Engineer: The site on UPF0758 protein CA_C1241, the MPN domain from Clostridium acetobutylicum, mixes charged side chains, hydrophobic ones and exposed backbone. How does a nanobody satisfy all three?

The target sequence is: KITSPKEAANLVMEQLRSFNKEHLYVIMLNTKNIVIKISDVSVGSLNSSIVHPREVYVEPILKHAASIILCHNHPSGDPKPSNEDLNITKRLYECSKFIGIELLDHIIIGDGIYISLKEEGLL

The starting nanobody is: QVQLQESGGGLVQPGGSLRLSCAASGFTLSDYGMYWVRQAPEKGLEWVSTILRGGGSTYYKDSVKGRFTVSRDNAKNTLYLQMNSLKPEDAAQYYCATDYLAYSGIEYRGQGTQVTVSS

A model of the two together, with the target as the first chain:
Amino acid sequence: KITSPKEAANLVMEQLRSFNKEHLYVIMLNTKNIVIKISDVSVGSLNSSIVHPREVYVEPILKHAASIILCHNHPSGDPKPSNEDLNITKRLYECSKFIGIELLDHIIIGDGIYISLKEEGLL
Amino acid sequence: QVQLQESGGGLVQPGGSLRLSCAASGFTLSDYGMYWVRQAPEKGLEWVSTILRGGGSTYYKDSVKGRFTVSRDNAKNTLYLQMNSLKPEDAAQYYCATDYLAYSGIEYRGQGTQVTVSS
């Protein structure tokens, strides 16, 4: 059960912090915030031309997820959000309204540290 | 007890400036992400600006970039929003906020301060 950004980050920290390229993970949750599945949906630089909403939402739809949390790493170890991170998050947030699967957060993983866009008021 | 109190609003002509203040009590302001939101009559809340915890990096809504500056004074435990080149579309009730209990759906906001821009 995921009840905080720290819990979500801890779930994926050790795997994501070790990658030398950007990976985008989707954590799928049921109505009780229990993890249904975690999927790796993108490898490489995160931007709107590579990350398409259909790739993010296809499995959450098939698994009947109530909500999702996005997590991706910065290989530099610095989790500070880029403008592209914010733009992609906004696009996926707007899609979540039409699809009916809530986007709870986008967590950026650095080297043992993280930033939650929800905690920072950027979601 | 977490409390936020906004001040500094008022009436200003287009092109004018205002500085909003948000006094925090019950917590150390720099330990949390702090942000400004605004609400015009019969509209929803709109995000304006964020200052990240710790490092102090700042982010702005596109329509206010270059005109607004968010900052904080740790000694006074106070958040500021400097608003320059104000436009009629900036008129709104402005609130400072923090998502102290993320995922719990509880966002702390003050009572707000009104900004009015008139020709």

Analyst: Every structure and outcome here is a computed prediction, with no experiment behind it. Numbering is sequential along each chain, not an antibody scheme. Initially, the binder's CDR2 meets target K80, P81, L86, E119, E120 and L122, while CDR3 reaches the target's N-terminal residues and D105. Each variant is compared with the reference, the best design so far.

Engineer: What does G33R do in CDR1?

Analyst: It gives a large predicted loss. Binder G33 only grazes target E119 and E120, and the arginine variant cannot be placed reliably. Despite the nearby acids, there may be no room for a long side chain.

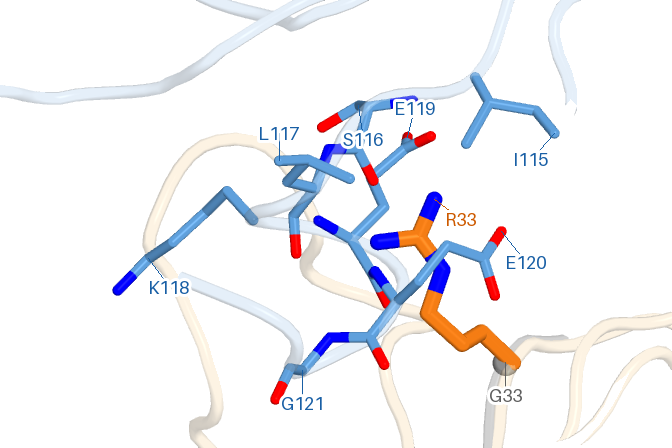
G33R is overlaid on the reference pose near target E119 and E120, with the old residue gray, the new one orange and target residues blue. Each close-up shows one of several predicted models, with close polar atoms joined by dashes; the description keeps to bonds found in a majority of the models.

Engineer: And D99N in CDR3?

Analyst: The predicted effect is positive, and this becomes the reference. Binder D99 hardly reaches target K118 and E119, whereas asparagine hydrogen-bonds to the K118 backbone and rests against E119. Removing a negative charge beside a glutamate probably helps, although binder A102 loses contact with target P5.

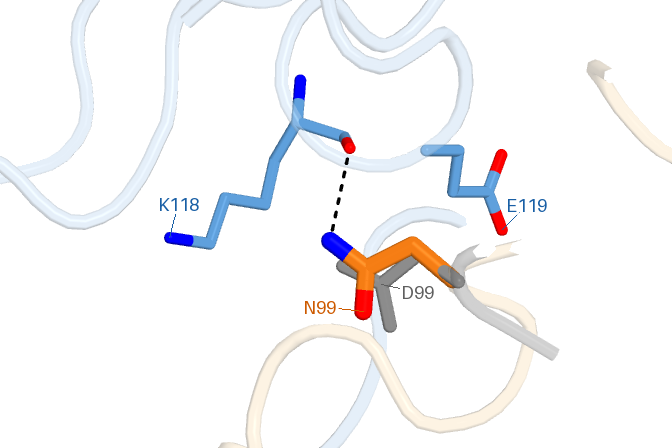
D99N is shown with target K118 and E119.

Engineer: What about G33T, Y59A and Y103V together?

Analyst: A large predicted loss follows, with no dependable model of the complex. In the reference, binder Y59 lies against target P81, L86 and L122, and binder Y103 against target residues 2 to 5, I69 and D105. The variant removes both rings and adds bulk at binder position 33, so the blame cannot be divided.

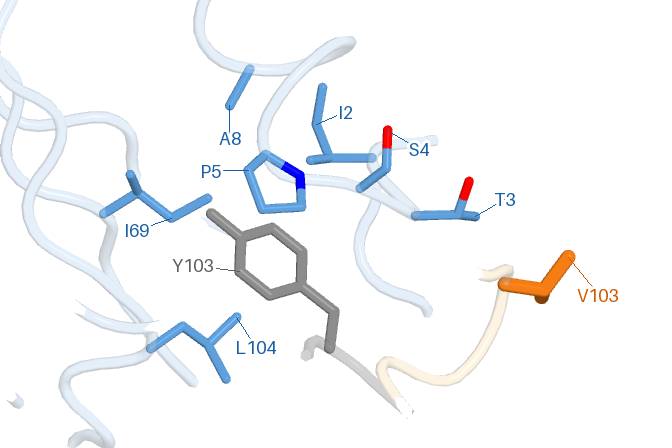
Y103V is overlaid on the reference pose near target I2, P5 and I69.

Engineer: How do L52I, G54I and I106K fare?

Analyst: They bring a large predicted gain, and all three carry forward. In CDR2, L52 touches only target E120, while I52 adds K80 and I115. Binder I54 covers target strand residues I113 and I115, where glycine has no stable contact. Binder R53 exchanges its salt bridge to target E120 for a hydrogen bond to the Y114 backbone, and binder A102 regains target P5. Burying the hydrophobic strand is a plausible cause, since CDR3 position 106 makes no lasting contact either way, but no mutation is isolated here.

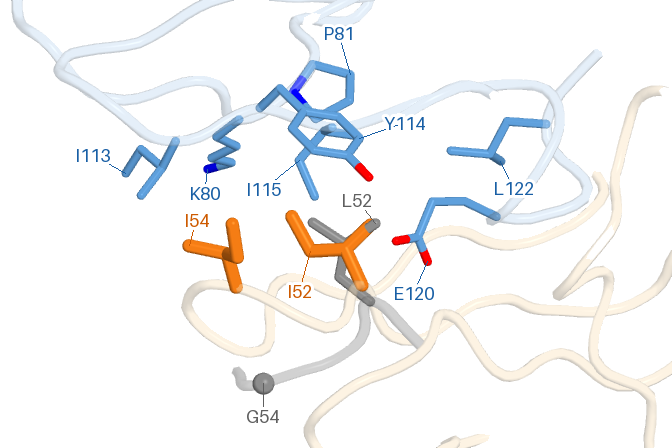
L52I and G54I are shown with target K80, I113, I115 and E120.

Engineer: What happens with R53K?

Analyst: The predicted effect is negative. The binder's lysine forms a salt bridge with target E119 but lacks arginine's hydrogen bond to the Y114 backbone. Positive charge alone seems not to replace the guanidinium group, with its several hydrogen-bond donors.

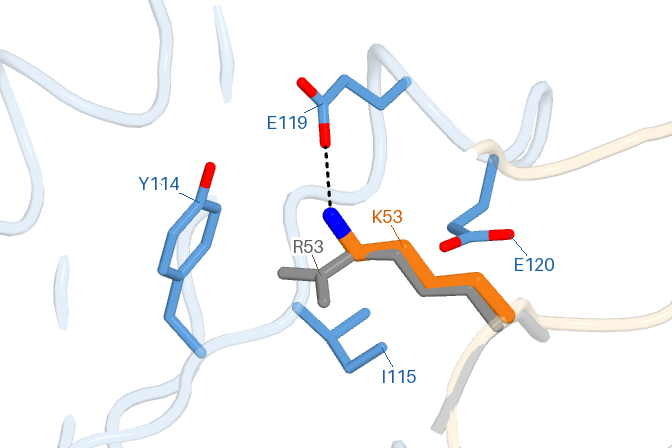
R53K is shown with target Y114 and E119.

Engineer: And I52Y?

Analyst: That is a large predicted loss. Tyrosine keeps target I115 and E120 and trades K80 for P81 and L122. Meanwhile, binder T50 loses target L122, binder I54 loses target I113, and binder Y59 loses its hydrogen bond to target P81. The ring probably crowds its neighbours.

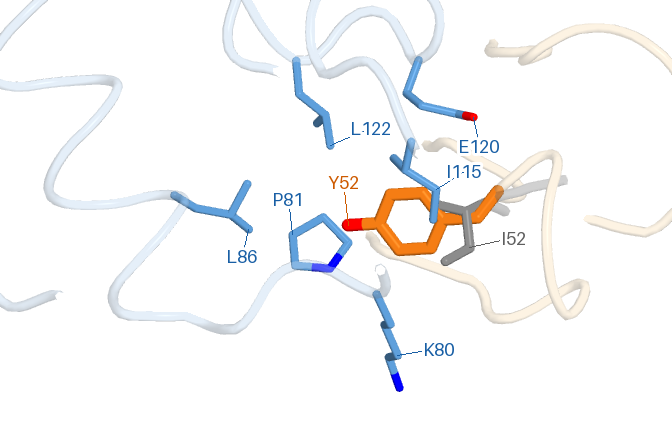
I52Y is shown among target K80, P81, I115, E120 and L122.

Engineer: What does I54R do?

Analyst: Its predicted effect is strongly negative. Arginine still touches target I113 but gives up I115. Binder I52 also loses target K80 and I115, and binder R53 loses its bond to target Y114. A charged side chain appears to suit this hydrophobic patch poorly.

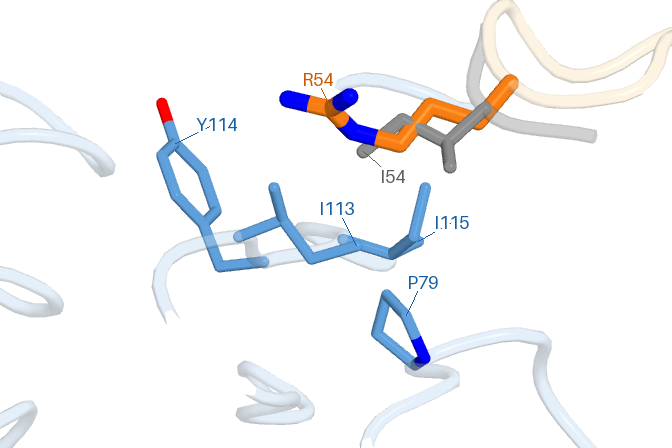
I54R is shown beside target I113, Y114 and I115.

Engineer: How about Y103H in CDR3?

Analyst: It produces a predicted loss. Histidine keeps a hydrogen bond to target D105 and adds one to the S4 backbone, but no longer reaches I2. The larger ring's nonpolar contact may be worth more than the extra bond.

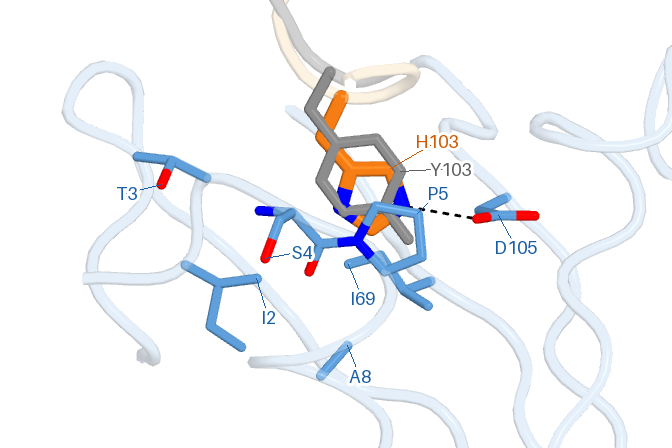
Y103H is shown with target I2, S4, P5 and D105.

Engineer: What comes of Y35Q, I51R and Y59W?

Analyst: Together they give a large predicted loss. In CDR1, Q35 keeps tyrosine's contacts with target E120 and G121 and bonds to the E120 backbone. Binder position 51 remains marginal to the interface. Binder W59 adds target K80 but lacks the hydrogen bond to the P81 backbone, and framework W47 loses target L122. Those losses may matter, though no single mutation can be blamed.

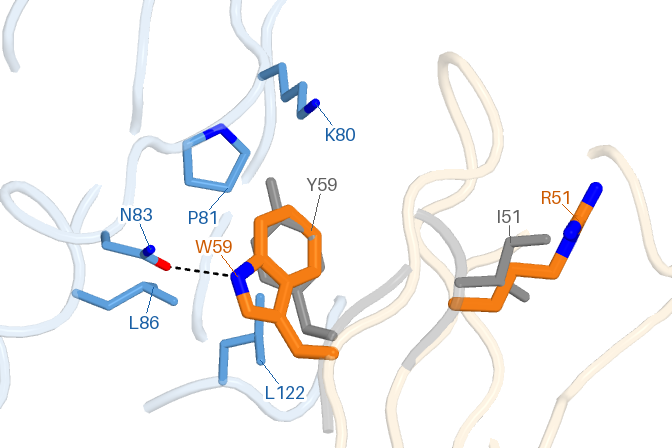
Y59W and I51R are shown with target K80, P81, L86 and L122.

Engineer: And M34K in CDR1?

Analyst: This is a predicted gain, and the variant becomes the reference. Methionine only brushes target E120, and lysine only brushes E119 and E120. However, the neighbouring binder G33 gains a backbone hydrogen bond to target E119, while binder T50 and A102 lose target L122 and K118, respectively. The benefit may be indirect, through a shifted loop or attraction to the acids.

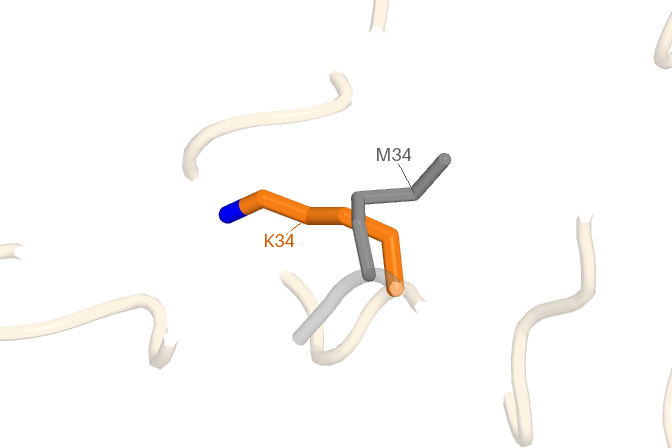
M34K is shown with no target residue close enough to draw.

Engineer: What about K34M, I52L and I54R?

Analyst: The predicted loss is large. Binder M34 stays peripheral, L52 lacks the contact with target K80, and binder R54 leaves target I115 and scarcely meets I113. The hydrogen bonds from binder G33 to target E119 and from binder R53 to target Y114 disappear. Poorer coverage of the strand is a likely contributor.

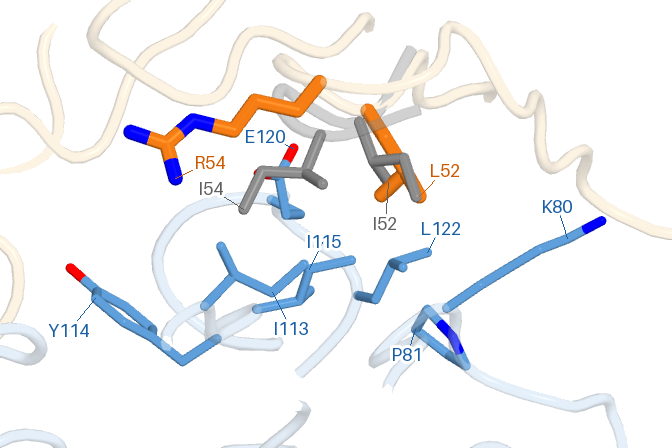
I52L and I54R are shown with target K80, I113, I115 and E120.

Engineer: How do G33R, K34N and I52L compare with the reference?

Analyst: Their predicted effect is strongly negative. No trustworthy pose emerges, so contacts cannot explain it. Binder G33 bonds to target E119 in the reference, and the earlier result for G33R alone makes that mutation a suspect.

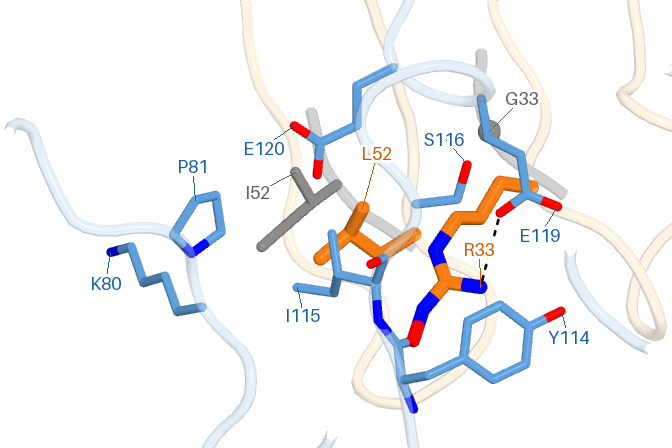
G33R and I52L are shown with target K80, I115, E119 and E120.

Engineer: And R53V, I54R and Y59L, all in CDR2?

Analyst: They lead to a large predicted loss. Binder V53 keeps a backbone bond to target E120 but loses Y114. Binder R54 leaves target I113 and I115 for a hydrogen bond to Y114 and a salt bridge with E119. Binder L59 loses target L86, L122 and the bond to P81. The new polar contacts apparently cannot make up for what the three mutations remove.

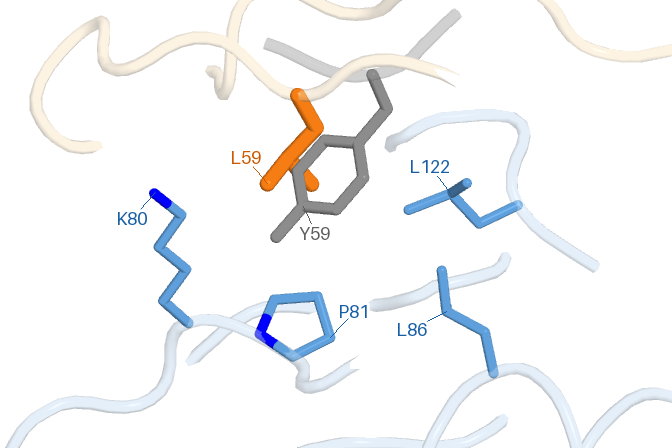
Y59L is shown with target K80, P81, L86 and L122.

Engineer: What does I54R do alone, now that the binder has K34?

Analyst: Again the predicted effect is strongly negative. Arginine touches both target I113 and I115 this time, but binder G33 loses its bond to target E119. Binder R53 loses its hydrogen bonds to target Y114 and E120, gaining an E120 salt bridge instead. Reaching the patch seems insufficient: isoleucine may cover it while leaving nearby hydrogen bonds undisturbed.

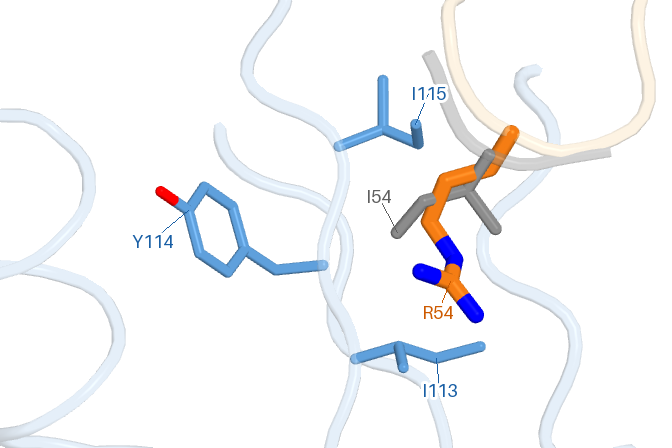
I54R is shown with target I113, Y114 and I115.

Engineer: What about Y103F?

Analyst: A predicted loss results. Phenylalanine touches the same target residues but cannot hydrogen-bond to D105, which suggests that the tyrosine hydroxyl contributes.

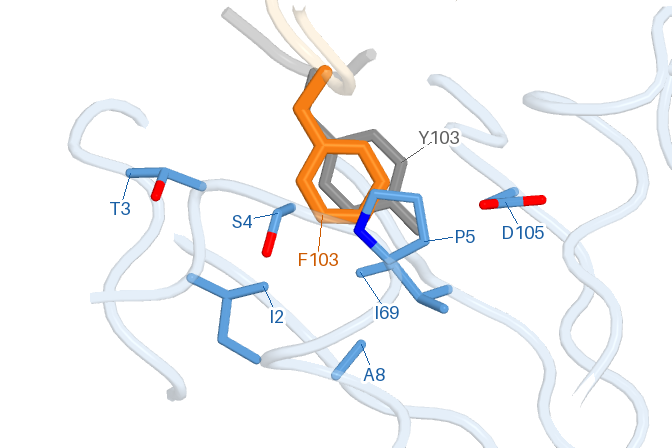
Y103F is shown with target I2, P5, I69 and D105.

Engineer: Which design is best overall?

Analyst: The one carrying M34K, L52I, G54I, D99N and I106K, a large predicted gain over the start with a confidently modelled interface.

Its sequence is: QVQLQESGGGLVQPGGSLRLSCAASGFTLSDYGKYWVRQAPEKGLEWVSTIIRIGGSTYYKDSVKGRFTVSRDNAKNTLYLQMNSLKPEDAAQYYCATNYLAYSGKEYRGQGTQVTVSS

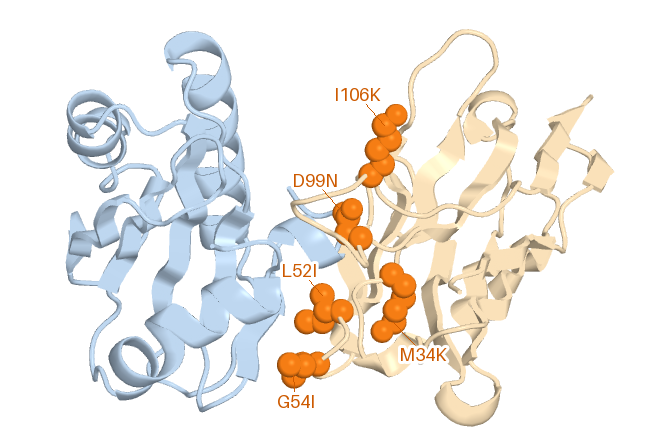
The whole complex is shown with the target pale blue, the binder pale orange and side chains that differ from the start as orange spheres.

Engineer: So what does this target want from a binder?

Analyst: The predictions favor compact hydrophobic side chains at binder positions 52 and 54, covering target I113 and I115. Around them, they favor hydrogen bonds to the target's backbone, from binder R53 to Y114, Y59 to P81 and N99 to K118. Binder position 103 does best as tyrosine, with a ring reaching target I2 and a hydroxyl for D105. Near target E119 and E120, the binder does best with glycine at 33, lysine at 34 and a neutral amide at 99.

They disfavor, in the binder, arginine at 33 or 54, a bulky ring at 52, lysine at 53 and an acid at 99. Keeping Y59 looks prudent, though it changes only alongside other mutations. An added salt bridge or hydrogen bond is not expected to help when it costs the contacts around it.